# Reading a minibinder interface on a PemK family protein

Target, a PemK family protein from Pseudomonadota: MIPLVPGDIWCHHAYYRDAQNNCRRKYLLVLSDVPGSGDGLVAVFTTKSNGLNTNPPCSLGNPREGYYVGVPGGVLTQESWVAFDSLDFLDEIEVNSLVKVSRTIPTPLLCRVLRCLLQSSDITNLQARHIGNTVARLGCP

Starting minibinder, 67 residues: SEKELKEFIEFLVETAENEGMIFDGEELDKLREFMRENMKKIKSMNKREFLAAIRKFALEKVGEDFN

Modelled complex:
Amino acid sequence: MIPLVPGDIWCHHAYYRDAQNNCRRKYLLVLSDVPGSGDGLVAVFTTKSNGLNTNPPCSLGNPREGYYVGVPGGVLTQESWVAFDSLDFLDEIEVNSLVKVSRTIPTPLLCRVLRCLLQSSDITNLQARHIGNTVARLGCP
Amino acid sequence: SEKELKEFIEFLVETAENEGMIFDGEELDKLREFMRENMKKIKSMNKREFLAAIRKFALEKVGEDFN
């Protein structure tokens, strides 16, 4: 079982297929483990703002929700947002297919992302519960 | 587990109260049972859907069913 640590960044090499049927990778932020399983709650990094702000970094409401994280570094070389419309539970099999990258989101920034995310109207109650548990475990201000 | 379910129900009550909904003790007990009976559906609702469902539950006194 690969340990799921909130703030870790993972690469999904075949997240979707484009119009030409080519596999496209995405980078995922771990938001939470799921206690008692190998499942995880993740969100996708996007480099397309599509109405997301940089200042303030927390964008809620229309047209899109997300959190600006700057240029994370490592393989993530562009200005990026955590896309709040991308939250998903990945089962243990899919989690085990991911590749952890060396760059992480530092805990103070992660806490700001999670706090912004808890204000979202778009996440499910189950997602919000897991995120709230992560906030508590990290001791986020 | 039953403990985890009870805790999740209290989280949902807090979510509704944070959005300005006020329940007395008897209403709150009925709300908790409603959420327990519908937990699978409620877990997958977003906040907007959830609050709409709770408002409909509160109107049940006028004969509208929650389904």

The target site runs from L118 to R129. A loop, S120 to T124, links helical residues L118 and Q119 to the helical stretch carrying N125, L126, A128 and R129. All residues numbered above 100 belong to the target, and all mutations are in the binder.

At the start, binder helix 1 faces target N125, A128 and R129 with E7, F8, F11 and L12. The end of helix 2 and the following loop hydrogen-bond to target N125 and L126. Binder N46, K47 and R48 lie along the target loop, while F50 in helix 3 rests against N125.

Every structure and outcome here is computed by a model, and none is measured in a laboratory. Each trial is compared with the baseline, the best design so far.

## Trial 1: What does K41I + S44H do?

Prediction: The pair is expected to strengthen binding and becomes the baseline.

Both positions are in helix 2. Residue 41 makes no lasting target contact as lysine or isoleucine. S44 grazes target T124, and the larger histidine also brushes L126. That extra reach may help, but the two mutations' effects cannot be separated.

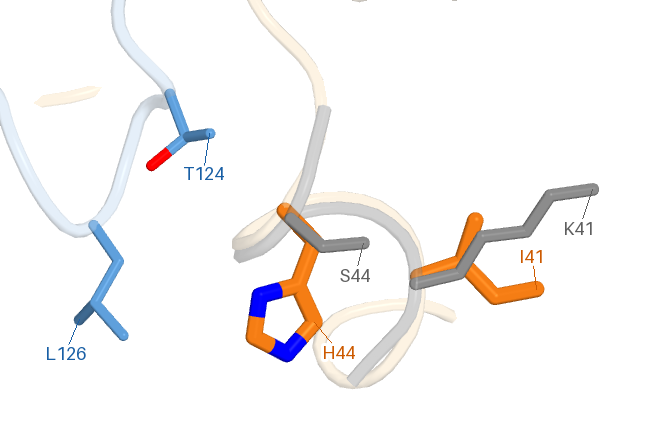
S44H and K41I with target T124 and L126, showing old side chains in gray, new ones in orange and target residues in blue. Throughout, dashed lines are the polar contacts of just the one model drawn; a bond that most other predictions lack is treated as absent in the text.

## Trial 2: How does D24E + E64R fare?

Prediction: This variant is more likely to bind, by the model, and both mutations carry forward.

One mutation lengthens an acidic side chain and the other reverses a charge. Both lie in binder loops, without stable target contacts before or after, so the contacts do not explain the gain.

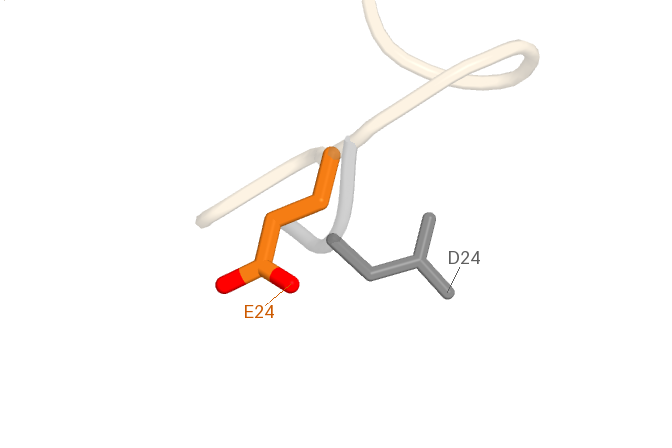
D24E, with no target residue near enough to draw.

## Trial 3: What follows from F8E?

Prediction: Modelled binding weakens sharply, and the baseline keeps F8.

From helix 1, the phenylalanine lies against target N125, L126 and R129. Glutamate only skims L126 and R129. An acid might seem a natural partner for arginine, but this position appears to need a nonpolar side chain, perhaps because a charge is costly to shield from water.

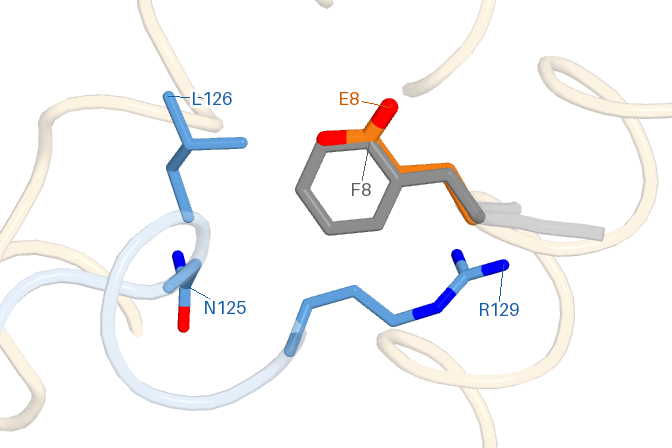
F8E beside target N125, L126 and R129.

## Trial 4: What happens with F50Q?

Prediction: The model finds the variant far less likely to bind, so F50 stays.

The F50 ring in helix 3 presses against target N125. With glutamine, the model cannot place the binder reliably, leaving no new contacts to interpret. A flexible polar amide is probably a poor substitute for a broad hydrophobic ring.

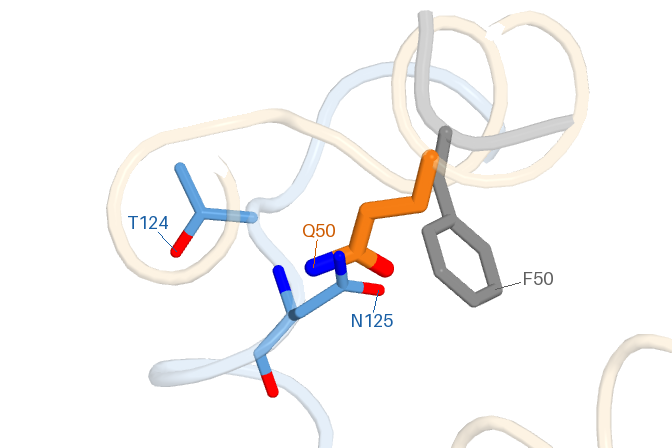
F50Q laid onto the baseline pose, with target T124 and N125.

## Trial 5: How does F50L compare?

Prediction: F50L is expected to weaken binding greatly and is set aside.

Leucine still meets target N125, and the backbone of binder M45 even gains a hydrogen bond to that residue. Keeping a contact is evidently not enough. Since glutamine and leucine both fall short, the size or flat shape of phenylalanine may matter beyond its hydrophobicity.

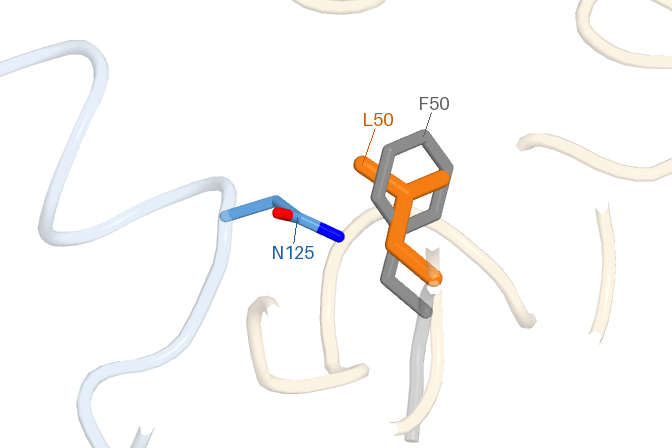
F50L next to target N125.

## Trial 6: What is the effect of K47S?

Prediction: Binding is predicted to weaken, and K47 remains.

K47, at the start of helix 3, sits against target S121. Serine preserves that contact and adds a hydrogen bond between its backbone and that of S121. These contacts do not account for the decline, though lysine's length or positive charge may contribute something serine cannot.

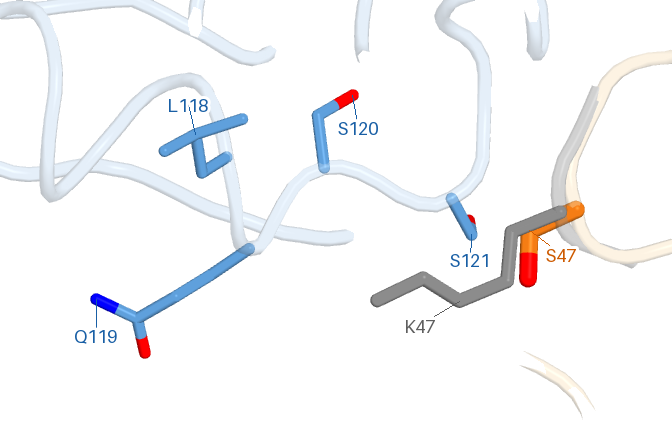
K47S with target L118, Q119, S120 and S121.

## Trial 7: What does K43G change?

Prediction: By the model, this design is less likely to bind, so the baseline stands.

Residue 43 in helix 2 makes a main-chain hydrogen bond with the backbone of target L126, whether it is lysine or glycine. Glycine is flexible and generally destabilizes helices, so one plausible cost is a looser scaffold behind the same bond.

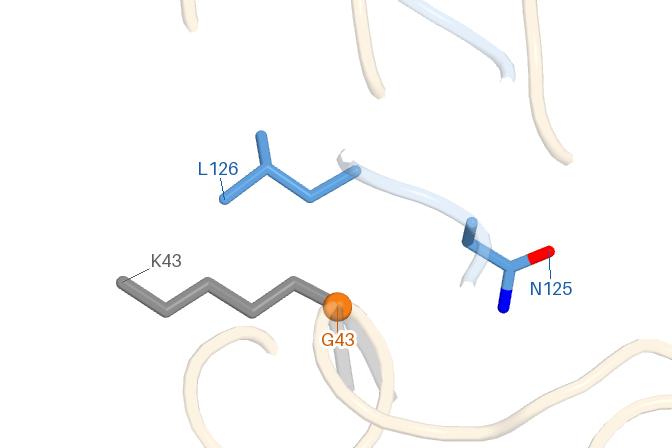
K43G near target N125 and L126.

## Trial 8: Where does A16L lead?

Prediction: A16L strengthens computed binding and joins the baseline.

Neither alanine nor leucine at this helix 1 position holds a contact with the target. The larger hydrophobic side chain might fill space within the binder and steady its helices, but the interface itself offers no explanation.

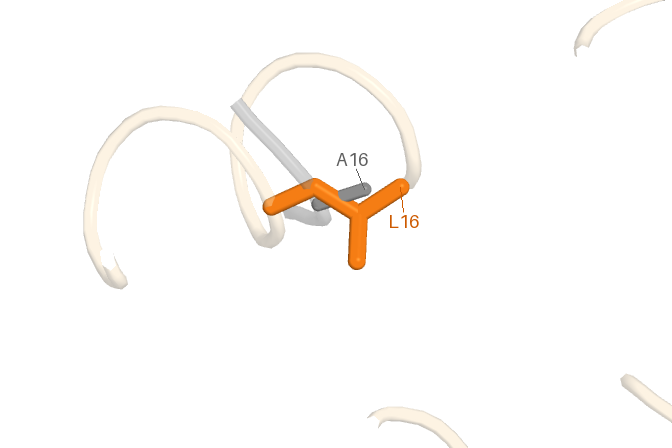
A16L, with no target residue within drawing range.

## Trial 9: What comes of N46I + K47D?

Prediction: The pair makes binding much less likely in the model, and neither mutation is kept.

In the current baseline, loop residue N46 nestles against target S121 and D122, and K47 hydrogen-bonds to the backbone of target L118. The variant has no dependable bound arrangement. Isoleucine removes a polar group just before helix 3, while aspartate brings negative charge near target D122. Either or both could be responsible.

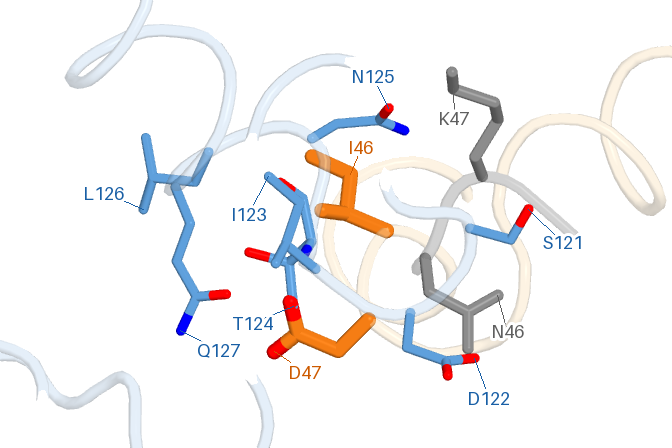
N46I and K47D laid onto the baseline pose, with target S121 through Q127.

## Trial 10: How does F11L + M45I turn out?

Prediction: Together they are predicted to weaken binding, and both are dropped.

F11 in helix 1 covers target A128 and R129, whereas leucine reaches only R129. The salt bridge from binder E7 to R129 also disappears. In the loop, residue 45 keeps its backbone hydrogen bond with target N125. The losses cluster around helix 1, but F11L is not tested alone, so M45I may share the cost.

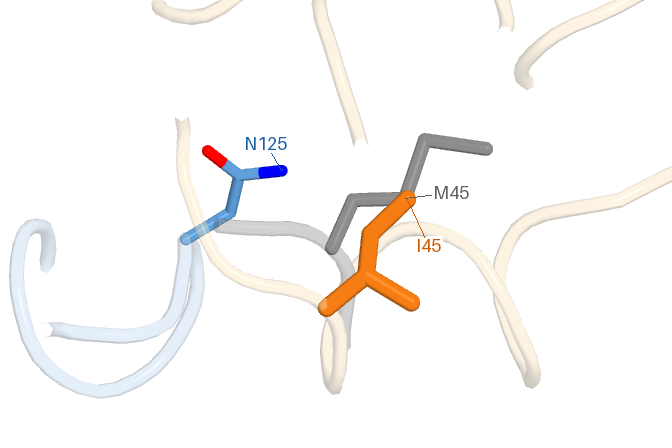
M45I beside target N125.

## Trial 11: What does L12S do?

Prediction: Expected binding falls steeply, and the baseline retains L12.

This helix 1 leucine leans on target N125, as binder F8 and F50 do. With serine, the model finds no trustworthy placement for the binder. A small polar residue probably leaves a gap in the hydrophobic cluster around N125 and may also unsettle the binder's fold.

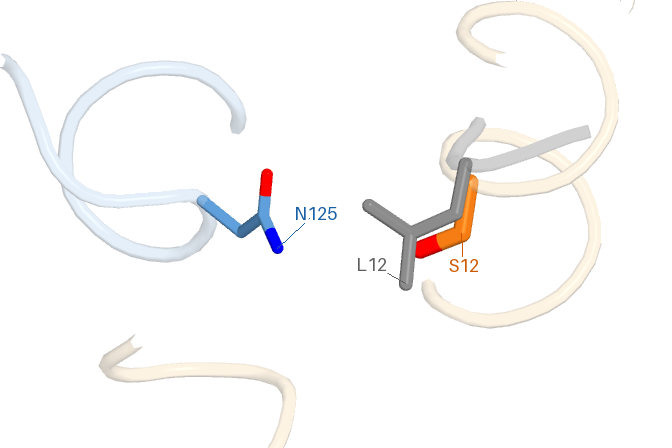
L12S with target N125.

## Trial 12: What results from K6Q + H44Y?

Prediction: Modelled binding is about the same, so the baseline is unchanged.

Position 6 in helix 1 has no persistent target contact in either form. At position 44, tyrosine brushes target T124 and L126 as lightly as histidine does. Both positions seem to tolerate these mutations, although opposing effects could cancel.

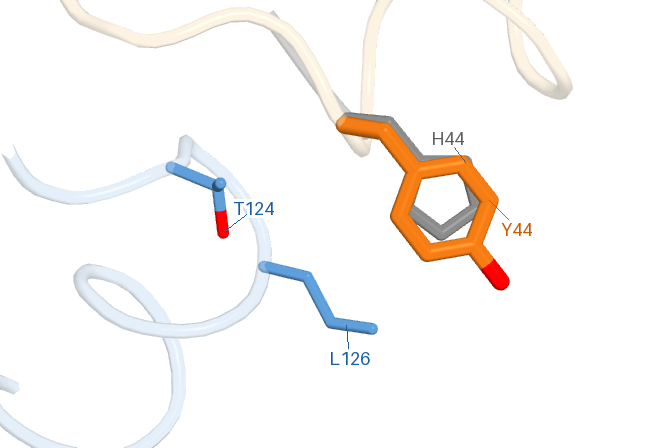
H44Y near target T124 and L126.

## Trial 13: How does N46T fare?

Prediction: N46T is predicted to strengthen binding and is carried forward.

Asparagine contacts target S121 and D122, while threonine shifts to D122 and I123. Its methyl group may suit the nonpolar I123, and its hydroxyl could cap the start of helix 3. Isoleucine, tried here alongside K47D, has similar branching but no such hydroxyl.

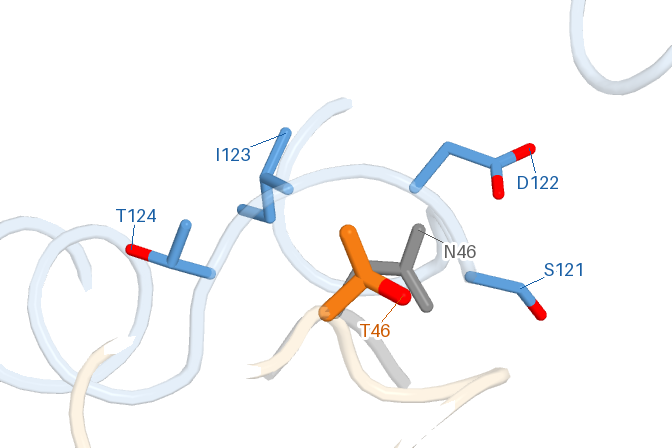
N46T along target S121, D122, I123 and T124.

## Trial 14: What happens with E7D + R48M?

Prediction: The variant is less likely to bind, by the model, and is not adopted.

Shortening E7 in helix 1 reduces its salt bridge with target R129 to a glancing contact. In helix 3, methionine keeps R48's packing and backbone hydrogen bond with target S121 but loses the salt bridge to D122. Lost charge pairing is a likely cause, though this trial cannot say which loss matters.

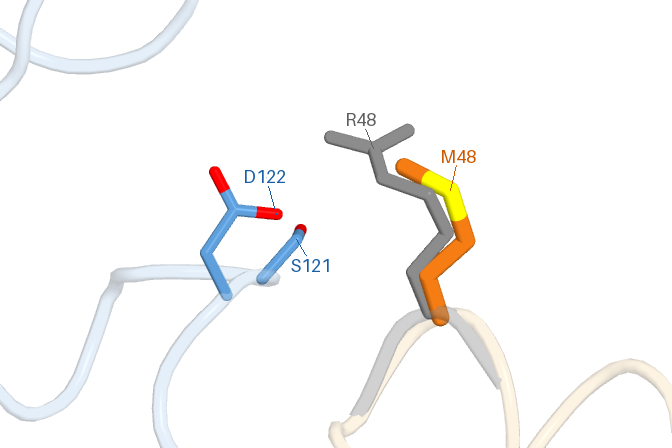
R48M beside target S121 and D122.

## Trial 15: What is the effect of F8L?

Prediction: The computed likelihood of binding hardly moves, and F8 stays.

Phenylalanine touches target N125, L126 and R129, while leucine keeps only R129. Set beside the large penalty for F8E, this suggests that position 8 needs hydrophobic bulk but can do without an aromatic ring.

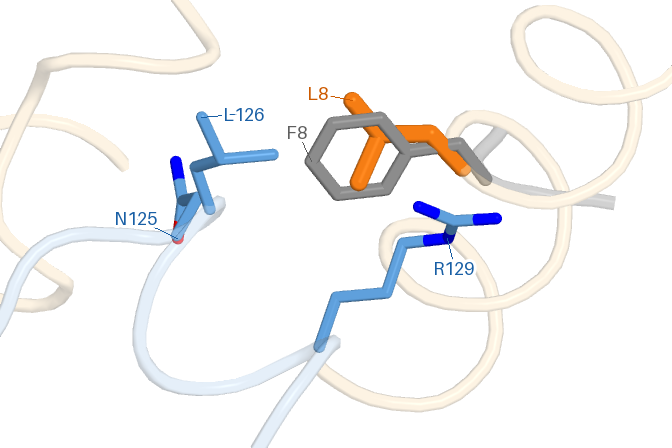
F8L with target N125, L126 and R129.

## Trial 16: What does E7Q change?

Prediction: Binding is expected to stay roughly level, so the baseline keeps E7.

Glutamine has glutamate's length without its charge, and the salt bridge to target R129 fades to a faint contact. That bridge therefore looks dispensable. This casts suspicion on R48M in trial 14, although aspartate at position 7 need not behave like glutamine.

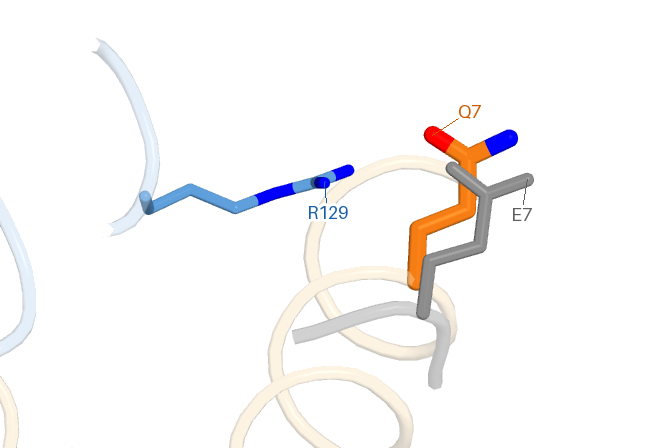
E7Q next to target R129.

## Trial 17: How does K47Y compare?

Prediction: K47Y greatly weakens predicted binding and is discarded.

In this baseline, K47 rests against target S121 and forms backbone hydrogen bonds with S121 and I123. Tyrosine keeps the packing and the I123 bond but loses the S121 bond. Its bulky ring may fit poorly beside the target loop. Serine also does worse despite making that bond, so losing lysine's charge or flexible reach may matter too.

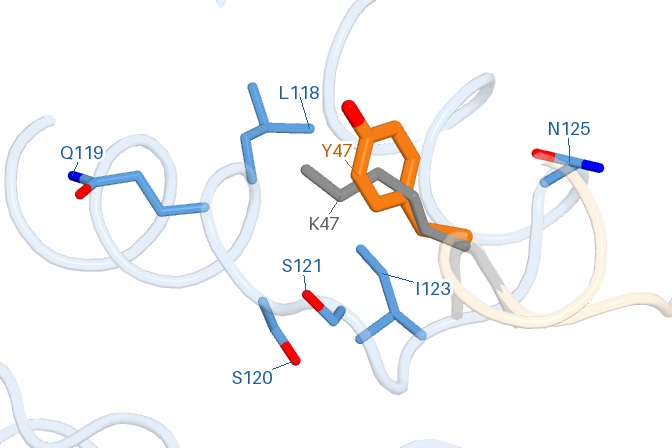
K47Y among target L118 through S121, I123 and N125.

## Trial 18: What follows from T46N + F50L?

Prediction: The model rates this pair less likely to bind, and the baseline holds.

Restoring asparagine moves residue 46 from target D122 and I123 back to S121 and D122, and L50 only grazes target N125. Binder K47 loses its backbone bond with I123 and R48 its packing against S121, although the M45 backbone gains a hydrogen bond to N125. The decline agrees with trials 5 and 13, which separately favor phenylalanine and threonine.

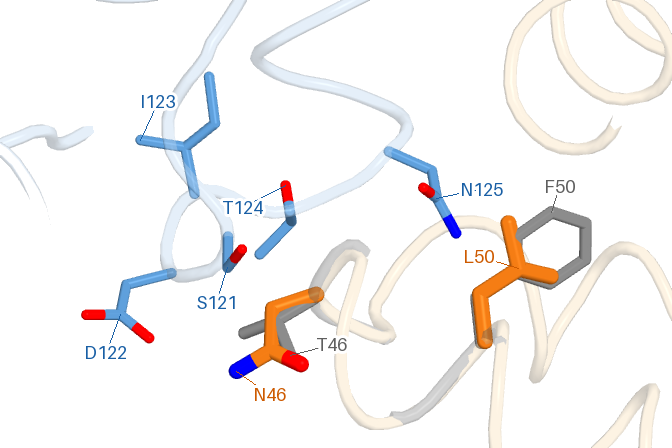
T46N and F50L with target S121 through N125.

## The best design

The best design is the baseline set in trial 13, carrying A16L + D24E + K41I + S44H + N46T + E64R. By the model, it is far more likely to bind than the start, and its interface is predicted with confidence.

Final sequence: SEKELKEFIEFLVETLENEGMIFEGEELDKLREFMRENMKIIKHMTKREFLAAIRKFALEKVGRDFN

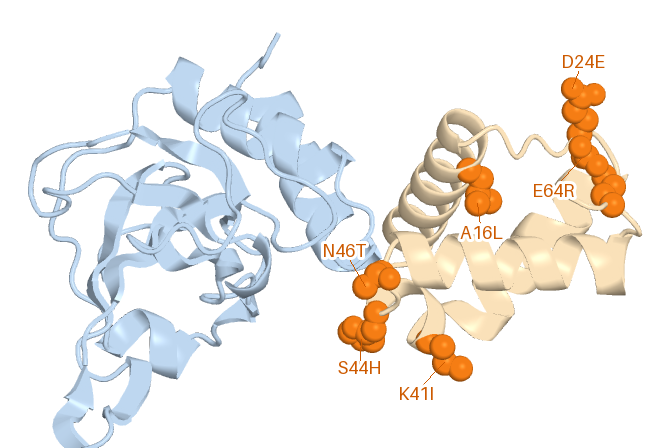
The whole final complex, with the target pale blue, the binder pale orange and side chains that differ from the start as orange spheres.

## What this target wants from a binder

The predictions favor a hydrophobic cradle around target N125: phenylalanine at binder position 50, leucine at 12, and phenylalanine or leucine at 8. Binder F11 extends this surface over target A128 and R129. The backbones of binder I42, K43 and M45 supply hydrogen bonds to N125 and L126.

Along the target loop, the model prefers threonine at binder position 46 and lysine at 47. Arginine at 48, paired with target D122, is probably worth keeping, whereas the charge on binder E7 appears optional. Away from the interface, leucine is favored over alanine at 16, while K41I + S44H and D24E + E64R are supported only as pairs.

The predictions argue against polar or charged replacements at 8, 12 and 50, leucine at 50, glycine at 43, and serine or tyrosine at 47.